A phenylalanine sits in a loop of the antirestriction protein ArdA from Qingrenia yutianensis, just past a short helix rich in acidic residues. It belongs to a site that mixes aromatic rings with negative charge, and that site was the target for an antibody Fv. Every structure and binding effect described here was computed, and none was measured.

Target sequence: MPTHELAINKALKRLGATNTDECSIKLEDKETDNLWFERIQDITASENLYAANNVLRAVERAEKNNELDKLEAVINFADRYDSASIIKLEDNIDNFRYFDNVYDKEGLGRALIDENDAYYIDEDIEEFFMFEQYAESVMDECDCKFCDNGAVLLEGLTLAEILGEDNQSEEMTMGGM

Starting Fv: VH: EVQLQQSGAELVKPGASVKLSCTASGFTSTKNIMHWVKQRPEQGLEWIGRIDADDGDTKYDPKFQGKATITADTSSNSAYLQLSSLTSEDTAVYYCSRRDSVENNWYWGQGTLVTVSA VL: DIQMTQSPSSLSASLGGKVTITCKASQDIINLLAWYQHKPGKGPRLLIHYQGTLAPGIPSRFSGSGSGRDYSFSISNLEPEDIATYYCLQSLGPRTFGGGTKLEIK

Co-folded model of the target and the binder:
Amino acid sequence: MPTHELAINKALKRLGATNTDECSIKLEDKETDNLWFERIQDITASENLYAANNVLRAVERAEKNNELDKLEAVINFADRYDSASIIKLEDNIDNFRYFDNVYDKEGLGRALIDENDAYYIDEDIEEFFMFEQYAESVMDECDCKFCDNGAVLLEGLTLAEILGEDNQSEEMTMGGM
Amino acid sequence: EVQLQQSGAELVKPGASVKLSCTASGFTSTKNIMHWVKQRPEQGLEWIGRIDADDGDTKYDPKFQGKATITADTSSNSAYLQLSSLTSEDTAVYYCSRRDSVENNWYWGQGTLVTVSA
Amino acid sequence: DIQMTQSPSSLSASLGGKVTITCKASQDIINLLAWYQHKPGKGPRLLIHYQGTLAPGIPSRFSGSGSGRDYSFSISNLEPEDIATYYCLQSLGPRTFGGGTKLEIK
């Protein structure tokens, strides 16, 4: 069976690419391959092959760092699928906190405690701790979503700042009219 | 009735070791976590550490790492506190404590006085 | 290690009065704070856990509150049996007692 590199190269040839060497990458996570293949095809069709290649390089960096699941969650968090957004999200991936397989507030509260190995809540007092309320207090201080594969938190920066879409600047421009 | 019975007072020399015991009876909870607390005259209470008797997992206050060793024997419903390289600063009353989840309360032993004297 | 600063170290009050004791943690302890009463010759007695929840059999004249790093404990309608030393205890990881507050009735 051809590798994902071959499938991607076939898609690029149908879109007019002249050289497979320009666009070759290797995806290691078989479970996400169809999603990224479809996304690269959509970007090639709606934008261009150069934009699609830039996204493939960002995917390669995330895969090398074992952060492909995190990148997918961050894209889902932002609900942005254009090439420029994906690249900016990957460039700022360290500004996000990602909790794999966390889908509700109680799970997030437990995961937040587990983040620091020095912290623990013993079983003889665990029933008194309100994990959901703790998670809510953290969520009140940041942007948070439960995404398809886990929870994503963004604090310190806004999504608009990461994407270069400063809503505060737009409000000031309009208010100054 | 729920109670914790501690071993008797100890008079020991500097540099020696001592092993204190705490035996539980009447507990109905399935969670068996035993805590040890030091009380020096005029200096208040200090948590030493605890053991989960079911799996032997221990946690200690960093100040007691290397000083204290906590063990348990589930067959006798007992936990133990060993103190090594004793100094005058180890002179204190030592308490064990455990929660009973059915009674929803914390129970304490009567305390064991350790006196370190040349 | 989380440090607990308890104030005041000693306290004098009249029967029927009210006293308040405070504890400040060196970091957020997420309401994992208990209050204990300790009398000479006896083991400590749990009064309040999870910053404000009364232990079984403890009368409502004992109360606790706080969040984050700052916690307080109050006794209203003081009784002679309340003469004791009081301690806070944080439980986020290795436990840490406050320095204690000796309560006297004048």
């Amino acid at each position: 069976m051809p590798t994902h590199e071959l499938a991607i190269n076939k898609a690029l040839k149908r879109l007019g690419a002249t050289n497979t060497d320009e666009c070759s990458i290797k995806l290691e996570d078989k479970e996400t391959d169809n999603l990224w293949f479809e996304r690269i095809q959509d970007i090639t069709a709606s934008e261009n092959l150069y934009a699609a290649n830039n996204v493939l390089r960002a995917v390669e960096r995330a895969e090398k760092n074992n952060e492909l699941d995190k990148l997918e969650a961050v894209i889902n968090f932002a609900d942005r699928y254009d090439s420029a957004s994906i690249i900016k999200l990957e460039d700022n991936i360290d500004n996000f906190r990602y909790f794999d397989n966390v889908y509700d507030k109680e799970g997030l509260g437990r995961a937040l405690i587990d983040e620091n190995d020095a912290y623990y809540i013993d079983e003889d007092i665990e029933e008194f701790f309100m994990f959901e309320q703790y998670a809510e207090s953290v969520m009140d201080e940041c942007d948070c979503k439960f995404c398809d594969n886990g929870a994503v938190l963004l604090e310190g920066l806004t999504l608009a700042e990461i994407l270069g879409e400063d809503n505060q600047s737009e409000e000031m421009t309009m208010g100054g009219m | 009735e729920v109670q914790l019975q501690q071993s008797g007072a100890e008079l020991v020399k500097p540099g020696a070791s001592v092993k204190l015991s705490c035996t539980a009876s009447g507990f109905t909870s399935t969670k068996n976590i035993m805590h040890w607390v030091k009380q020096r005259p005029e200096q208040g209470l200090e948590w030493i550490g605890r053991i989960d008797a079911d799996d032997g997992d221990t946690k200690y206050d960093p100040k007691f790492q290397g000083k204290a060793t906590i063990t348990a024997d589930t067959s006798s419903n007992s936990a133990y506190l060993q103190l090594s390289s004793l100094t005058s600063e180890d002179t204190a009353v030592y308490y064990c404590s455990r929660r009973d989840s059915v009674e929803n309360n914390w129970y304490w032993g009567q305390g064991t006085l350790v006196t370190v004297s040349a | 290690d989380i440090q607990m600063t308890q104030s005041p170290s000693s306290l004098s009050a009249s029967l029927g009065g009210k006293v308040t004791i405070t504890c400040k943690a060196s970091q957020d302890i997420i309401n994992l704070l208990a209050w204990y009463q300790h009398k000479p010759g006896k083991g400590p007695r749990l009064l309040i856990h999870y910053q404000g929840t009364l232990a079984p059999g403890i009368p409502s004249r004992f109360s606790g509150s706080g969040s984050g790093r700052d916690y307080s404990f109050s006794i209203s309608n003081l009784e002679p049996e309340d003469i004791a030393t009081y301690y806070c205890l944080q439980s986020l990881g290795p436990r840490t007692f406050g320095g204690g507050t000796k309560l006297e009735i004048k």

Numbering runs sequentially along each chain. Binder residues carry VH or VL, and unprefixed residues are ArdA's. At the start, VL CDR-L1 and CDR-L2 covered F128 and F129, while CDR-L3 ran along Y119 and Y120. VH R50, VH R99 and VL R95 formed salt bridges to the acidic stretch from D122 to E127.

The first step paired VL I30F with VL L32I, both in CDR-L1, and was expected to enhance affinity. The new ring kept the isoleucine's contacts with F129 and Y134 and also reached S137. VL I32 stayed on F129 but traded I121 for F128. Fuller coverage of the aromatic patch may have helped, and the pair became the incumbent.

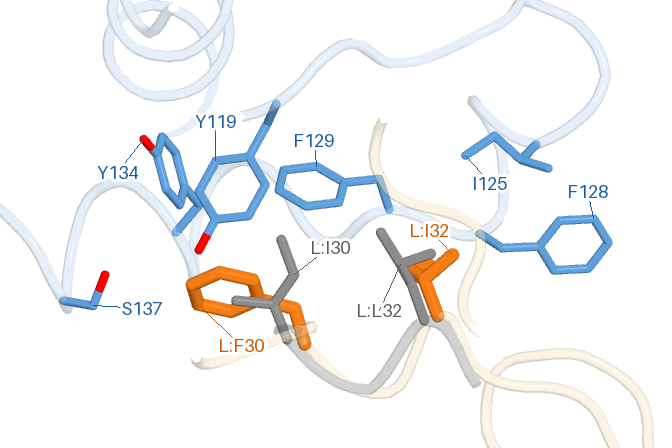
VL I30F and VL L32I near F128, F129, Y134 and S137, with old side chains overlaid in gray, new ones in orange and target residues in blue. Each close-up shows one of several predicted models, with close polar atoms joined by dashes; the text counts only contacts that most of the models share.

VL I32M with VL R95I was far less likely to bind, by the model. The methionine added I125 to its contacts with F128 and F129. In CDR-L3, however, the isoleucine gave up the arginine's salt bridges to D122 and D124 and found no stable partner. Leaving those acids with less polar support was the likelier cost.

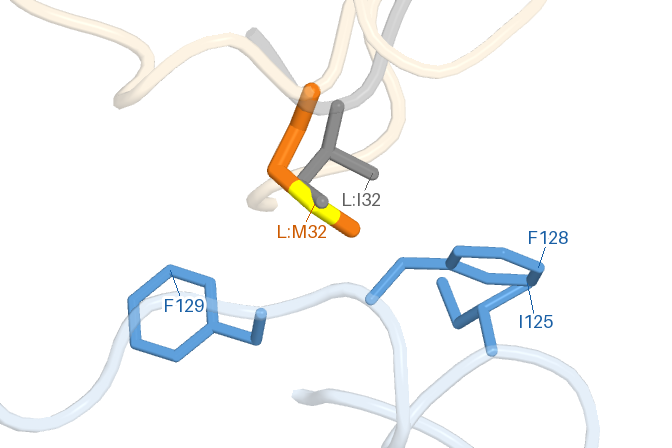
VL I32M beside I125, F128 and F129.

At the same positions, VL I32V and VL R95Y were favored by the calculation and carried forward. Valine touched the same residues as methionine had. Tyrosine also gave up the salt bridges, but it lay against Y120 and D122 and hydrogen-bonded to D122. The contrast suggested that VL 95 could do without a charge if it supplied both packing and a polar contact.

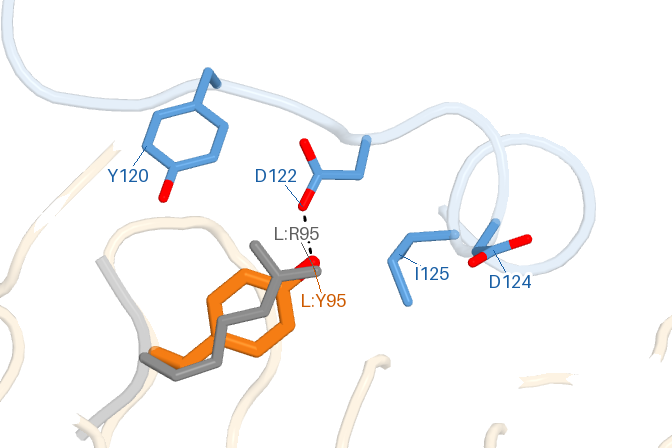
VL R95Y among Y120, D122, D124 and I125.

Combining VH K59N and VL F30E was expected to reduce affinity sharply. The model could not place this variant reliably, so its contacts were unknown. In the incumbent, the CDR-H2 lysine rested on Y120 and the phenylalanine covered F129, Q133, Y134 and S137. A carboxylate was plausibly a poor match for that uncharged patch.

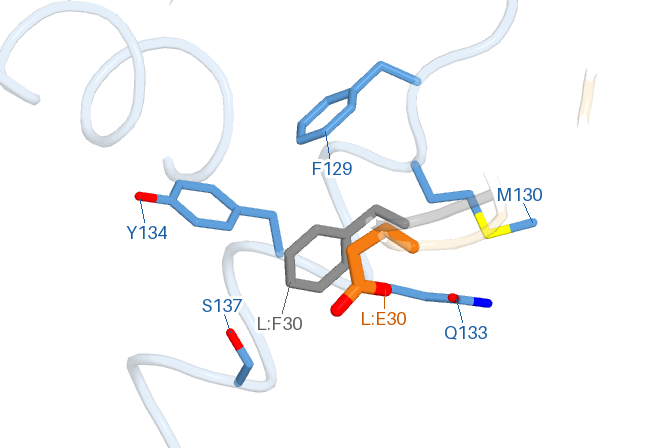
VL F30E overlaid on the incumbent's pose near F129, Q133, Y134 and S137.

The calculation strongly disfavored VL H49Y together with VL L92I. The framework tyrosine met F128 as the histidine had. The isoleucine in CDR-L3 retained Y119, I121 and F129 and added a backbone hydrogen bond to Y120. Some VH contacts came and went, but nothing clearly explained so large a drop.

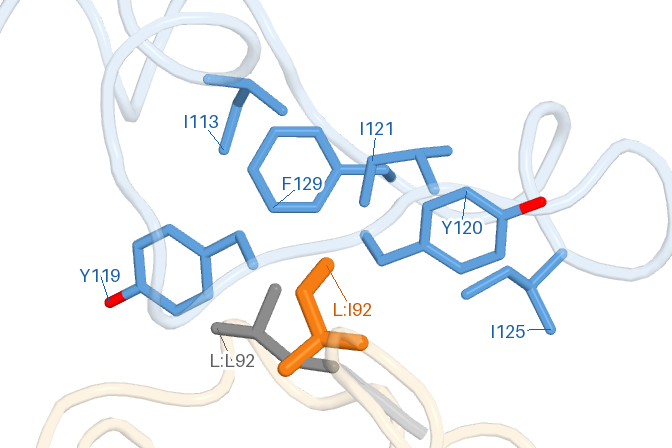
VL L92I beside Y119, Y120, I121 and F129.

Next came VH R50G and VL F30W, which left the Fv much less likely to bind, by the model. Tryptophan touched the same residues as phenylalanine. Glycine erased both the packing and the salt bridge that the CDR-H2 arginine had made with D122, which looked like the more damaging change.

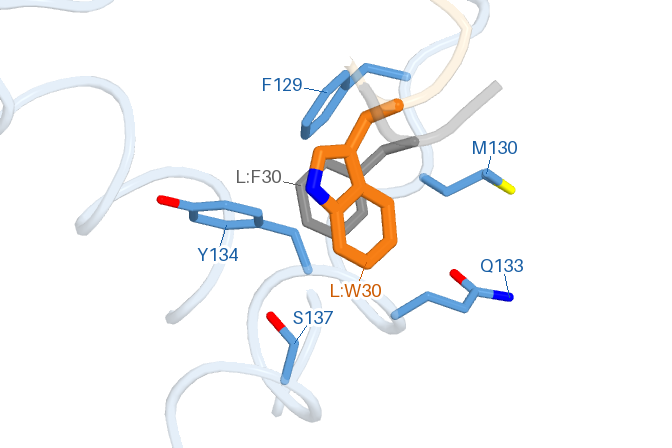
VL F30W against F129, Q133, Y134 and S137.

VL V32F plus VL L92Y was heavily disfavored by the calculation, and no dependable pose emerged. The original valine and leucine both touched F129, so two larger rings may have crowded the same space.

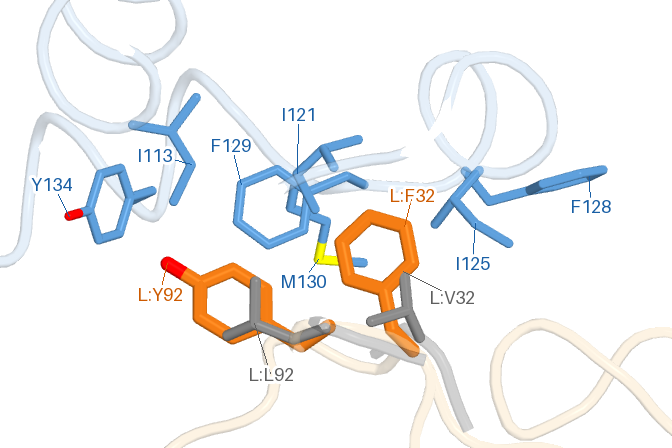
VL V32F and VL L92Y overlaid on the incumbent's pose near I121, I125, F128 and F129.

With VH K31N and VH W106N, predicted affinity was essentially unchanged, and the incumbent stayed. In CDR-H1, asparagine replaced the lysine's hydrogen bond to the E123 backbone with one to its side chain, and also touched D124. In CDR-H3, the tryptophan's contact with I125 disappeared. Either neither original side chain was essential, or the effects canceled.

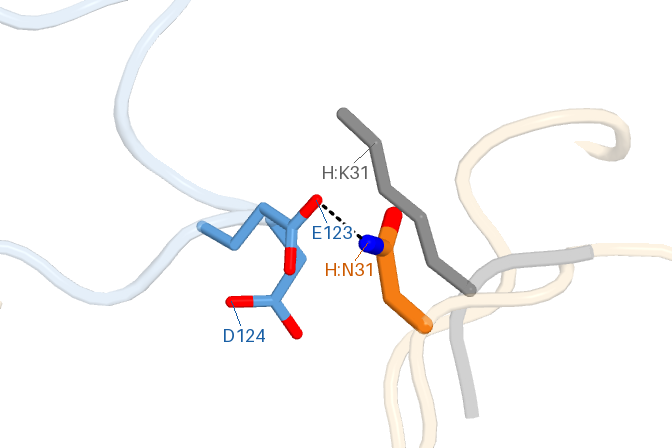
VH K31N beside E123 and D124.

A large reduction in affinity was expected from VL I29W and VL P94A. The isoleucine had only grazed F129, while the proline had rested on Y120. Without a trustworthy pose, one could only guess that added bulk in CDR-L1 or lost rigidity in CDR-L3 disturbed the loops.

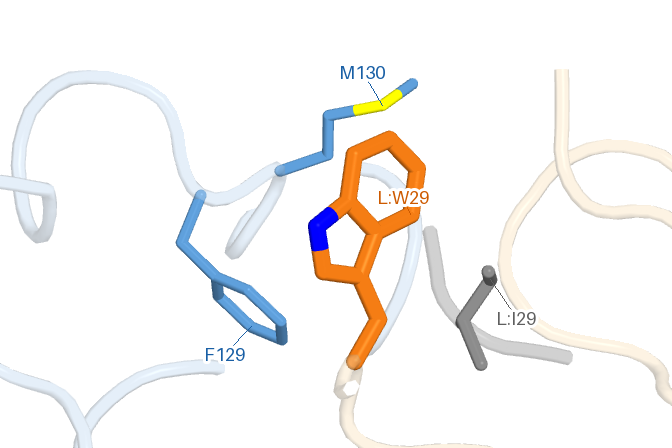
VL I29W near F129 and M130.

VL F30L with VL Q51N was less likely to bind, by the model. Leucine held F129 and Y134 and picked up Y119, but lost Q133 and S137. In CDR-L2, the shorter asparagine no longer rested on F128. Both mutations shrank a side chain, and the lost reach may have mattered.

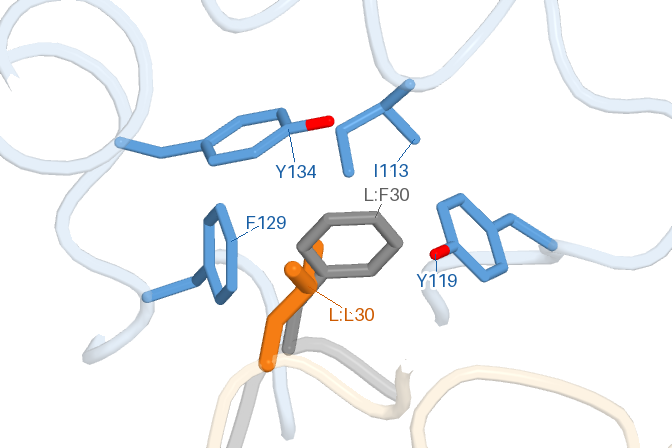
VL F30L, with the incumbent overlaid, near Y119, F129 and Y134.

The step combining VH I33V and VL G93E was expected to reduce affinity substantially. The CDR-H1 valine touched E123 in place of D122. The glutamate preserved the glycine's backbone hydrogen bond to Y120 and packed against that residue, but brought a negative charge close to D122. VH R50 also lost its salt bridge there, so disruption around D122 was a reasonable explanation.

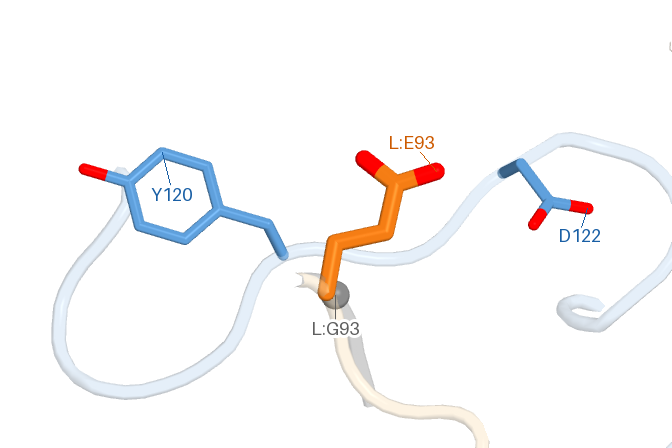
VL G93E beside Y120 and D122.

VH W106Q and VL Y95F together were strongly disfavored by the calculation. Glutamine lost the tryptophan's contact with I125. Phenylalanine, lacking tyrosine's hydroxyl, lost the hydrogen bond to D122 and the packing on Y120 and D122, and merely brushed I125. Since VH W106 had been replaced earlier without net cost, suspicion fell mainly on the missing hydroxyl.

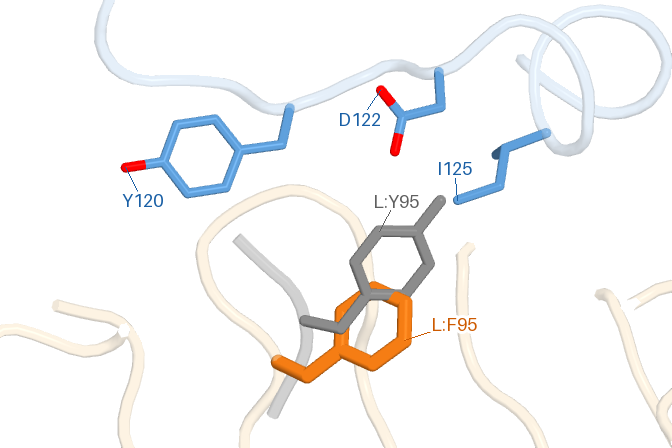
VL Y95F near Y120, D122 and I125.

By the model, VH I33P with VL L92F was far less likely to bind. The phenylalanine kept the leucine's partners and extended to I113 and Y134. Proline, though, lost the isoleucine's contact with D122, and nearby VH K31 let go of E123. A distorted CDR-H1 may have outweighed the added packing, or the ring itself may have fitted poorly.

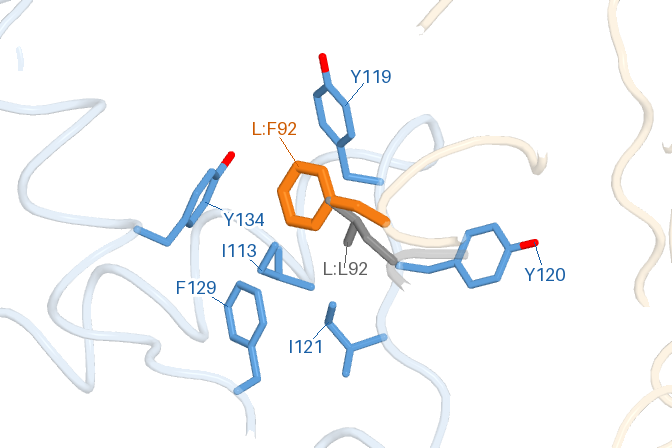
VL L92F among I113, Y119, I121, F129 and Y134.

For VH N104S and VL F30H, the calculation was again strongly unfavorable. The CDR-H3 residue was peripheral either way, skimming F128 before and E127 after. Histidine kept F129 and Y134 but lost Q133 and S137. Its smaller, more polar ring probably suited this patch less well.

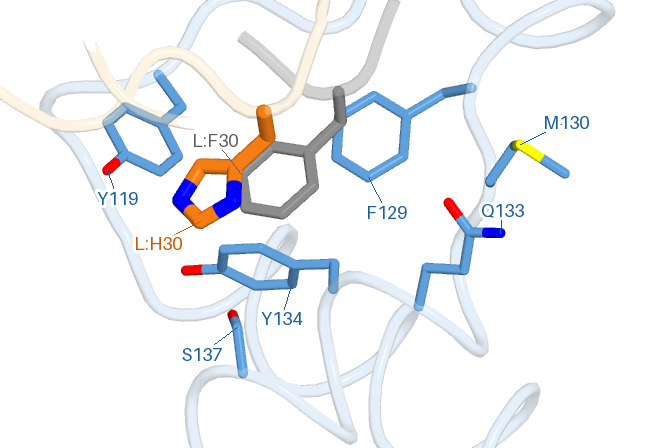
VL F30H near F129, Q133, Y134 and S137.

Pairing VH K31N with VL L92T was expected to reduce affinity. This time the asparagine touched E123 without a hydrogen bond. Threonine kept Y119 and F129 and gained a backbone hydrogen bond to Y120, but lost I121. Because VH K31N had appeared in a neutral pair, the smaller, polar residue at VL 92 was the likelier cause.

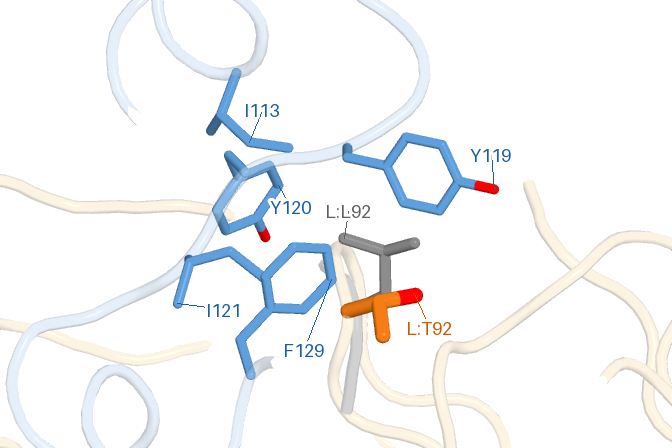
VL L92T beside Y119, Y120, I121 and F129.

The best design overall came from the third step and differed from the start by VL I30F, VL L32V and VL R95Y. It was expected to bind far better than the starting Fv, although confidence in its modelled interface was only moderate.

Best design: VH: EVQLQQSGAELVKPGASVKLSCTASGFTSTKNIMHWVKQRPEQGLEWIGRIDADDGDTKYDPKFQGKATITADTSSNSAYLQLSSLTSEDTAVYYCSRRDSVENNWYWGQGTLVTVSA VL: DIQMTQSPSSLSASLGGKVTITCKASQDIFNVLAWYQHKPGKGPRLLIHYQGTLAPGIPSRFSGSGSGRDYSFSISNLEPEDIATYYCLQSLGPYTFGGGTKLEIK

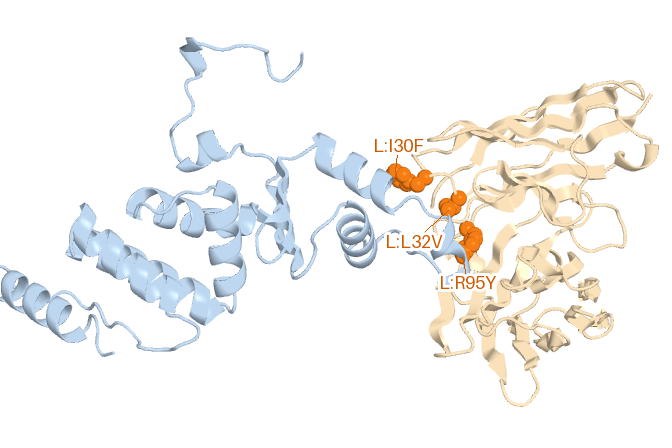
The whole final complex, with ArdA in pale blue, the Fv in pale orange and side chains that differ from the start as orange spheres.

Mutations always came in pairs, so preferences at single positions remained inferences. On the aromatic side of the site, the predictions favored phenylalanine at VL 30, spanning F129 to S137, a compact valine at VL 32 against I125, F128 and F129, and leucine at VL 92 against Y119, I121 and F129. Along Y120, they favored keeping VL G93 and VL P94.

On the acidic side, they favored polar partners for D122: a salt bridge from VH R50 and a hydrogen bond from tyrosine at VL 95. VH R99 paired with E127 but was never varied, while VH 31 and VH 106 appeared more tolerant. The calculations argued against an acid near D122, a purely nonpolar residue at VL 95, a smaller or polar one at VL 30, and bulky rings at VL 32 and VL 92 together.